Interviewer: The target is a DUF2267 domain-containing protein from Bradyrhizobium, with this sequence: MTGKKPVELLAPHARANPTLESAEAEAMFRKFMSGEFSYDEISNRPDSPAYASAEVLATILPLMIDEWLARDDMENFLIYPMLAAVDPEEEGRNWKAERTQELTKLVDHEAVEKILKLVAAARVDPPIPMDELDRIAAFWNSKLGSRGSPA

The starting minibinder is: SEEENMDPVVGEYVGKLRKTLESKIRRARKAANKAAALEDIREFKERARKYLEQKGLNEIVKEFEGMTVN

Here is the predicted structure of the unmutated complex.
């Protein structure tokens, strides 16, 4: 497809500093983007979503959430990068805020609903502070366009 | 130290695991069913140990092993 822009697999920080870990993550993401998503494979590399581009996250985050919820997989360490990917104020790095903003442009309403379900499920045994879960929920609720308040 | 020299992605991930373990320990101190809370901590530590050993972070394995309810 000559008019199609190649999909970036890695976040800018990972592209700037290639490592064996980011190369392995990139190979896995390439496979996932071709339609071969594997929850078990990414569960074995639970830090790997931190290397992912917004485009990769837009594809795999709904899939990870579906599996996490379906399995009631509260002990799966993937919860950390999943919540980090959707947190508009994750501290310390400009690229995270940019990636989250790009993600809002790439996901549909169904994916936003899944993100909110993930946050709700996480409140049962919170892996991060409740105020962080609250800000994530508020941010993504605003993306549904459901509001009763005037500007 | 191991933490000062590790990949920032890995370091941040370790930090989140540490915070979760601290939270589980605090909840276990207050738990009505303390045996279940202690088993939860044991299982979490085992999963964390496997990850940390895979990354070669043996000092952090020892740190997590020393984090107890008492």
């Amino acid at each position: 497809m000559t008019g199609k822009k190649p999909v970036e697999l890695l976040a800018p920080h990972a592209r700037a500093n290639p490592t064996l870990e980011s190369a392995e993550a990139e190979a896995m993401f390439r496979k996932f983007m071709s339609g071969e998503f594997s929850y078990d494979e990414i569960s074995n590399r639970p830090d790997s979503p931190a290397y992912a581009s917004a485009e990769v996250l837009a594809t795999i985050l709904p899939l990870m959430i579906d599996e996490w919820l379906a399995r009631d997989d509260m002990e799966n360490f993937l919860i950390y990068p999943m919540l980090a990917a959707v947190d508009p104020e994750e501290e310390g790095r400009n690229w995270k805020a940019e990636r989250t903003q790009e993600l809002t442009k790439l996901v549909d309403h169904e994916a936003v609903e899944k993100i909110l379900k993930l946050v709700a499920a996480a409140r049962v045994d919170p892996p991060i502070p409740m105020d962080e879960l609250d800000r994530i929920a508020a941010f993504w609720n605003s993306k549904l366009g459901s509001r009763g308040s005037p500007a | 130290s191991e933490e000062e020299n590790m990949d920032p992605v890995v370091g941040e991930y370790v930090g989140k695991l540490r915070k979760t373990l601290e939270s589980k320990i605090r909840r276990a101190r207050k738990a009505a069913n303390k045996a279940a809370a202690l088993e939860d901590i044991r299982e979490f530590k085992e999963r964390a140990r496997k990850y940390l050993e895979q990354k070669g972070l043996n000092e952090i394995v020892k740190e997590f092993e020393g984090m107890t309810v008492n």

Designer: None of these binders has been made or tested, so every structure and binding effect is a prediction.

Interviewer: If K16R, L17D and Y51I go into the binder, is the complex more or less stable?

Designer: Far less stable, by prediction, with no reliable placement of the binder. In the parent, Lys16 pairs with target Glu90, Leu17 rests against target Phe77 and Tyr80, and Tyr51 hydrogen-bonds to target Asp47. A carboxylate beside those rings and a lost hydroxyl could both hurt.

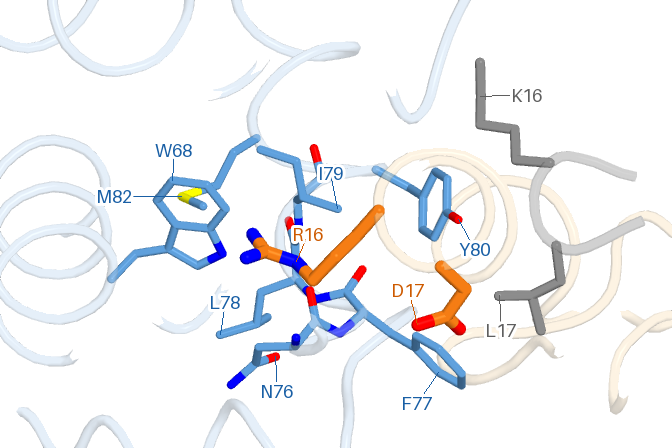
K16R and L17D laid onto the parent's pose near target Phe77 and Tyr80, with old side chains gray, new ones orange and target residues blue. These views use one predicted model apiece and draw its polar contacts as dashes; the text counts only contacts that most of the models share.

Interviewer: With D7A, Y13G and L17M, would the binder hold on more firmly?

Designer: No, far less firmly in the prediction, which yields no dependable pose. Binder Asp7 normally hydrogen-bonds to target Tyr51, binder Tyr13 to the backbone of target Phe77, and binder Leu17 meets the target's rings. Alanine and glycine cannot make those bonds, and glycine may also loosen the first helix.

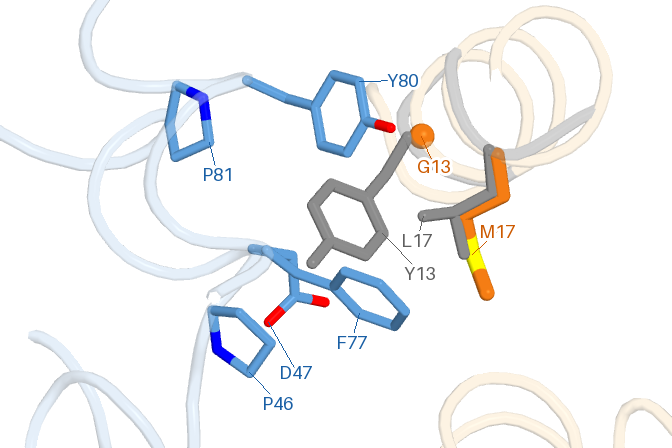
Y13G and L17M laid onto the parent's pose near target Pro46, Asp47, Phe77 and Tyr80.

Interviewer: Which way does binding move with K24M and A48F?

Designer: Sharply downward, as computed. Binder Lys24 only grazes target Asp125, while Ala48, on the binder's second helix, sits against target Phe77. Phenylalanine may be too large for that space, though there is no trustworthy pose to confirm it.

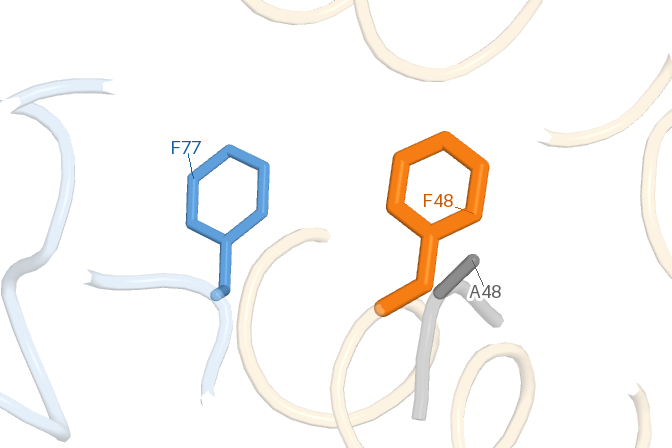
A48F beside target Phe77.

Interviewer: Do V9D, K16M and R47T leave binding increased, decreased or unchanged?

Designer: Predicted binding is decreased, and the placement is uncertain. In the parent, Val9 lies against target Ala50 and Tyr51, and Arg47 hydrogen-bonds to the backbone of target Glu75. Burying a charge at position 9 could be costly, as could losing arginine's reach or Lys16's salt bridge to the target.

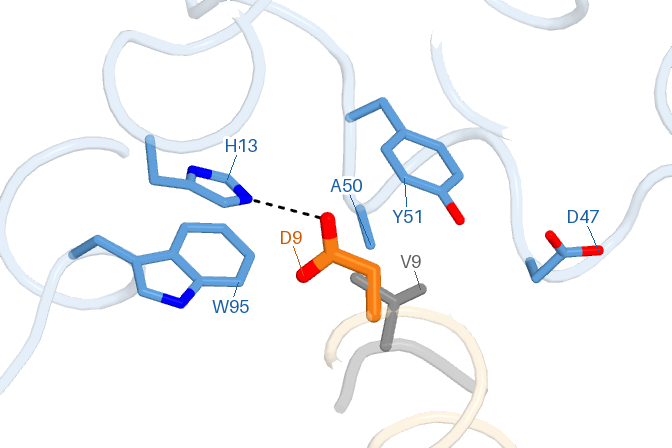
V9D near target Asp47, Ala50 and Tyr51.

Interviewer: Is the complex more or less stable with D7N, K24Y and A48I?

Designer: Less stable, as modelled. Binder Asn7 merely brushes target Tyr51, losing the aspartate's hydrogen bond. Binder Tyr24 stays marginal to target Asp125, and Ile48 still meets target Phe77. The lost bond or the added bulk may be responsible.

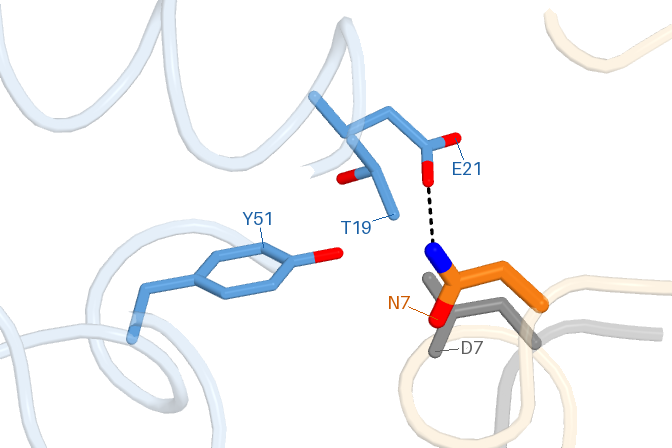
D7N near target Thr19, Glu21 and Tyr51.

Interviewer: Would P8V and Y13E give a firmer hold?

Designer: No, a much weaker one is expected, and no clear pose emerges. Binder Pro8 hardly reaches target Arg93, but Tyr13 lies over target Pro46 and Asp47. Glutamate there would bring a negative charge toward that aspartate, a plausible penalty.

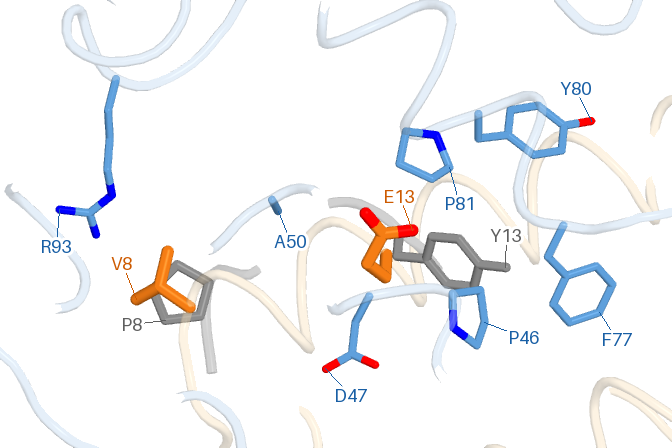
Y13E and P8V with target Pro46, Asp47, Phe77 and Arg93.

Interviewer: In which direction do G11A, K16W and F64L take binding?

Designer: Strongly upward in the prediction, so this design becomes the parent. Lys16's salt bridge to target Glu90 goes, but Trp16 spreads across target Phe77, Ile79 and Tyr80 and hydrogen-bonds to the backbone of target Pro127. An indole suits such a patch, offering a broad nonpolar face and a hydrogen-bond donor. Binder Glu12 also replaces Thr20 in bonding to target Tyr80. Positions 11 and 64 make no lasting target contact, but might contribute through the binder's fold.

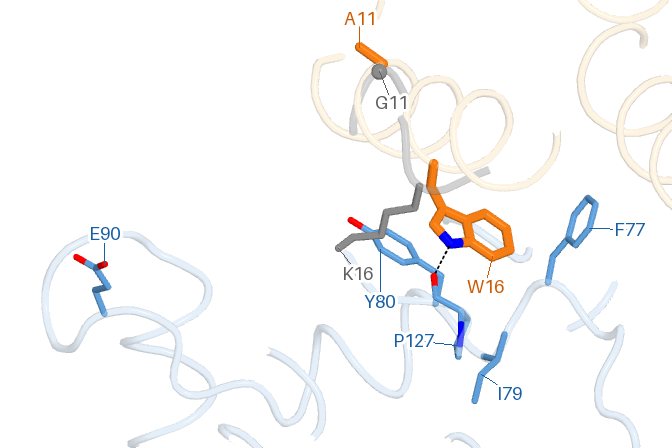
K16W and G11A with target Phe77, Ile79, Tyr80, Glu90 and Pro127.

Interviewer: How would you classify the effect of adding Y13M and T20K?

Designer: Computed binding is greatly increased, and both carry forward into the new parent. Binder Met13 gives up tyrosine's hydrogen bond and settles against target Asp47 and Pro81. Where Thr20 only skimmed target Pro127, Lys20 forms a salt bridge with target Asp125. Binder Val9 also gains contact with target Asp47. A more flexible fit and a complementary charge may both help.

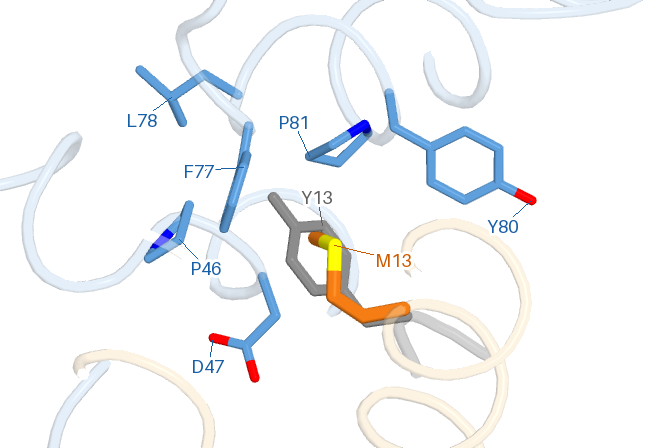
Y13M among target Asp47, Phe77, Tyr80 and Pro81.

Interviewer: If E12W, R47F and Y51H go in, what happens to the complex's stability?

Designer: It is predicted to fall steeply, leaving no credible pose. The parent's Glu12 bonds to target Tyr80 and Lys96, its Arg47 leans on target Phe77, and its Tyr51 covers target Pro46, Asp47 and Phe77. With all three changed, the cause is unresolved.

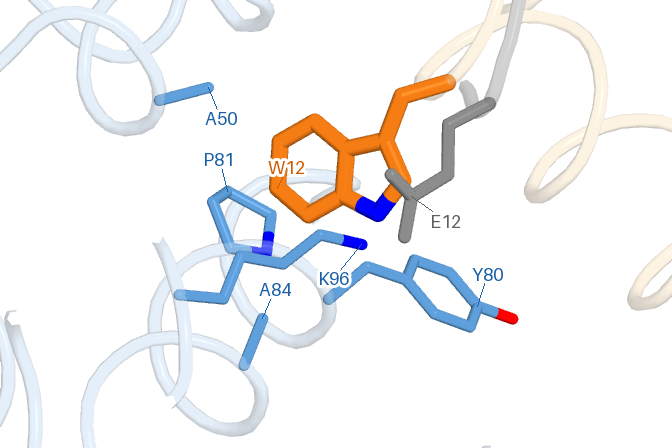
E12W near target Ala50, Tyr80 and Lys96.

Interviewer: Would the binder grip more firmly with K20R, A48R and Q54V?

Designer: No, far less firmly by prediction, with no settled placement. Arginine keeps the charge that Lys20 offers target Asp125, and binder Gln54 scarcely meets target Asn44. I therefore suspect the long, charged Arg48, replacing a methyl group against target Phe77, but it is not isolated.

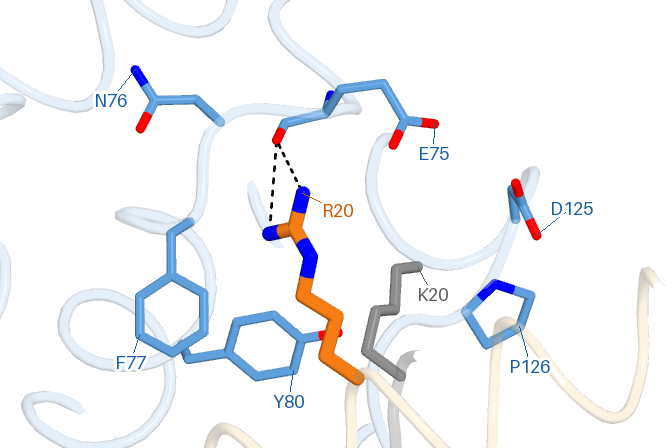
K20R near target Glu75, Asp125 and Pro126.

Interviewer: For K20L with R27A, what is the direction of any change?

Designer: There is essentially none in predicted binding, so the parent stays. Binder Lys20 and Arg27 both lose salt bridges to target Asp125; Leu20 just brushes target Pro126 and Pro127, and Ala27 makes no persistent contact. Those bridges seem dispensable, although a new one between binder Lys55 and target Glu21 may compensate.

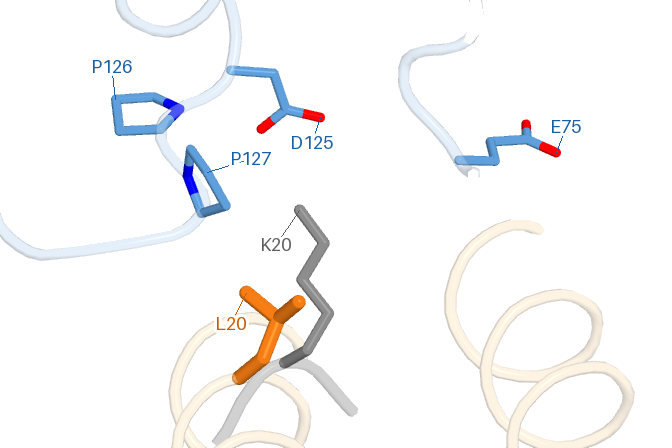
K20L near target Asp125, Pro126 and Pro127.

Interviewer: Is binding increased, decreased or unchanged by K20Y, R47E and Q54R?

Designer: About unchanged, as computed, and the parent is kept. Binder Tyr20 trades the salt bridge for hydrogen bonds to target Asp125 and contact with the following prolines. Binder Glu47 still touches target Phe77, and Arg54 now bonds to the backbone of target Asn44. These added contacts bring no evident net gain.

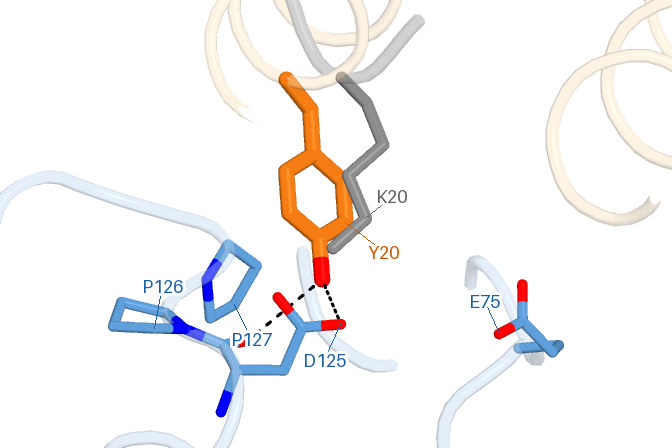
K20Y near target Asp125, Pro126 and Pro127.

Interviewer: Would E12W and Y51V make the complex more or less stable?

Designer: Less stable, the prediction says. Binder Trp12 reaches target Ala50, Ala84 and Lys96 but forfeits glutamate's polar bonds, while Val51 loses the hydrogen bond to target Asp47. Binder Trp16 also loses its hold on target Phe77 and Pro127, so the damage may extend beyond the substituted sites.

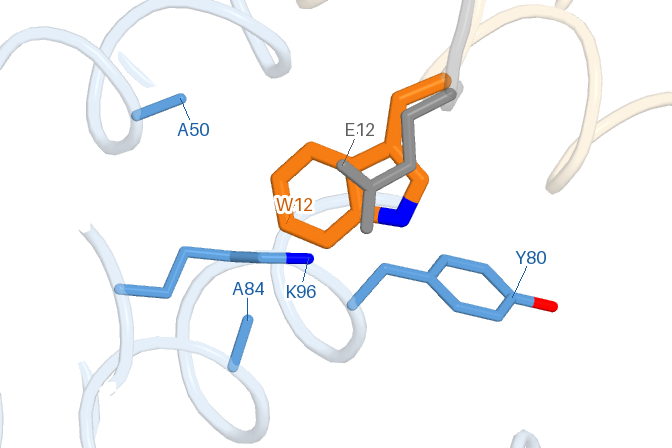
E12W among target Ala50, Tyr80, Ala84 and Lys96.

Interviewer: Does a design with V9I, E12R and R47A hold the target more firmly?

Designer: No, less firmly, as modelled. Binder Arg12 faces target Arg93 and Lys96, turning a salt bridge into likely repulsion. Binder Ile9 keeps target Ala50 and Tyr51 but loses Asp47, and binder Ala47 still meets target Phe77. The charge reversal is a reasonable suspect.

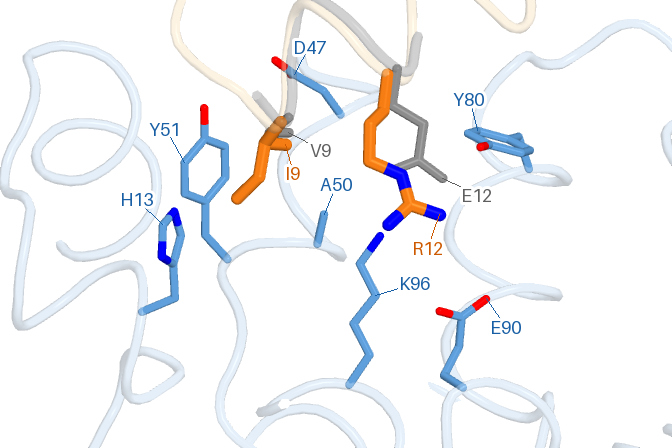
V9I and E12R with target Ala50, Tyr51, Tyr80 and Lys96.

Interviewer: Which way do W16K, R27K and Y51F shift binding?

Designer: Downward, by prediction. Of tryptophan's partners, binder Lys16 retains only target Tyr80. Binder Phe51 keeps the ring contacts but cannot hydrogen-bond to target Asp47, while Lys27 preserves the bridge to target Asp125. Losing the indole, the hydroxyl or both could explain it.

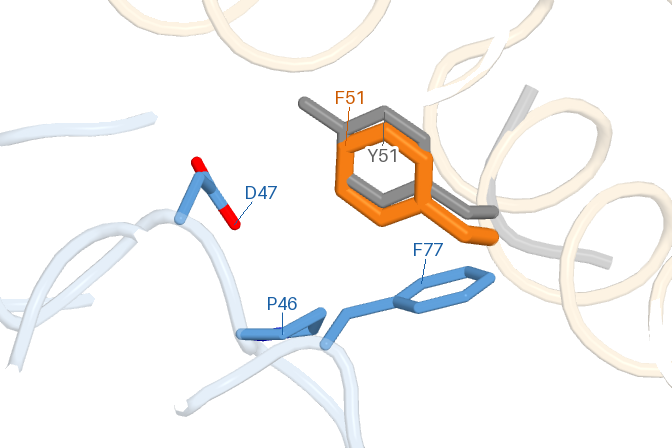
Y51F beside target Pro46, Asp47 and Phe77.

Interviewer: How do you classify E12A with R47Q?

Designer: Predicted binding is roughly unchanged, and neither is carried forward. Binder Ala12 loses the bonds to target Tyr80 and Lys96. Binder Gln47 stays against target Phe77 and adds a hydrogen bond to the backbone of target Glu75, while binder Met13 gains target Tyr80. Either the glutamate contributes little or these gains offset its loss.

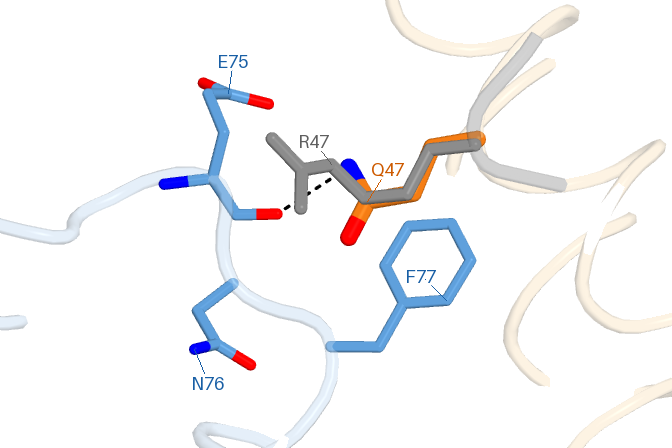
R47Q near target Glu75, Asn76 and Phe77.

Interviewer: With E12F, D40R and A48Y, is the complex more or less stable?

Designer: Far less stable, as computed. Binder Phe12 touches target Tyr80 without glutamate's polar bonds. Yet D40R removes a negative charge near target Glu75, and binder Tyr48 keeps target Phe77 while bonding to its backbone. The contacts do not explain so large a loss, though bulk at 12 or 48 might.

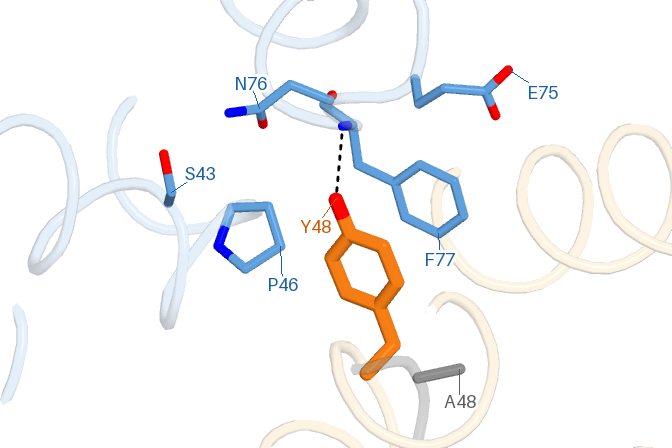
A48Y near target Pro46, Glu75 and Phe77, with the parent laid onto the new pose.

Interviewer: Would M13R and K20L tighten the hold?

Designer: No, the predicted hold is far weaker, without a convincing pose. K20L removes the bridge to target Asp125, but was tolerated alongside R27A. That points toward M13R, which may force a charge into methionine's close fit against target Asp47 and Pro81.

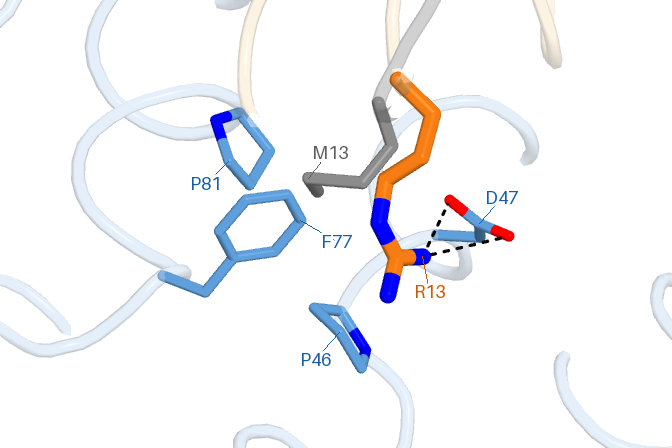
M13R among target Pro46, Asp47, Phe77 and Pro81.

Interviewer: Which design is best overall?

Designer: The one carrying G11A, Y13M, K16W, T20K and F64L. It is predicted to bind far better than the start, with a confidently modelled interface: SEEENMDPVVAEMVGWLRKKLESKIRRARKAANKAAALEDIREFKERARKYLEQKGLNEIVKELEGMTVN

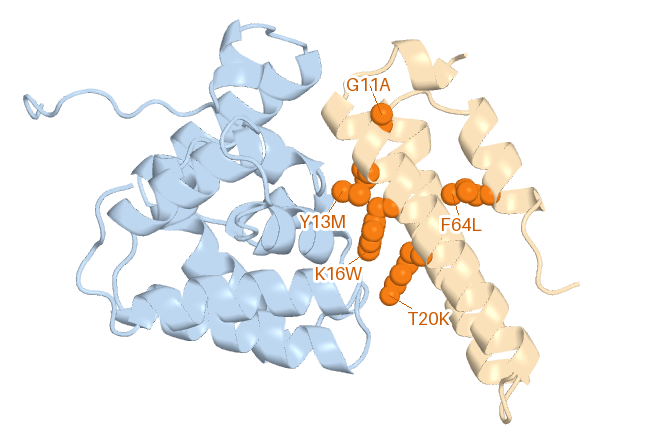
The final complex, target pale blue and binder pale orange, with side chains that differ from the start as orange spheres.

Interviewer: What does this target want from a binder?

Designer: The predictions favor nonpolar coverage of target Phe77, Ile79, Tyr80 and Pro81. On the binder, that means tryptophan at 16 and methionine at 13, with Leu17, Phe44 and a small Ala48 around target Phe77. They also favor keeping binder Val9 against target Ala50 and Tyr51, and binder Tyr51 with its hydroxyl on target Asp47. Positive side chains complement target Glu75 and Asp125, though binder positions 20, 27 and 47 accept some variety.

Designs fare worse in the predictions when they enlarge position 48, replace binder Tyr51, put charge at 9, 13 or 17, or place an aromatic or arginine at 12. Because the substitutions always come in groups, each of these preferences remains an inference.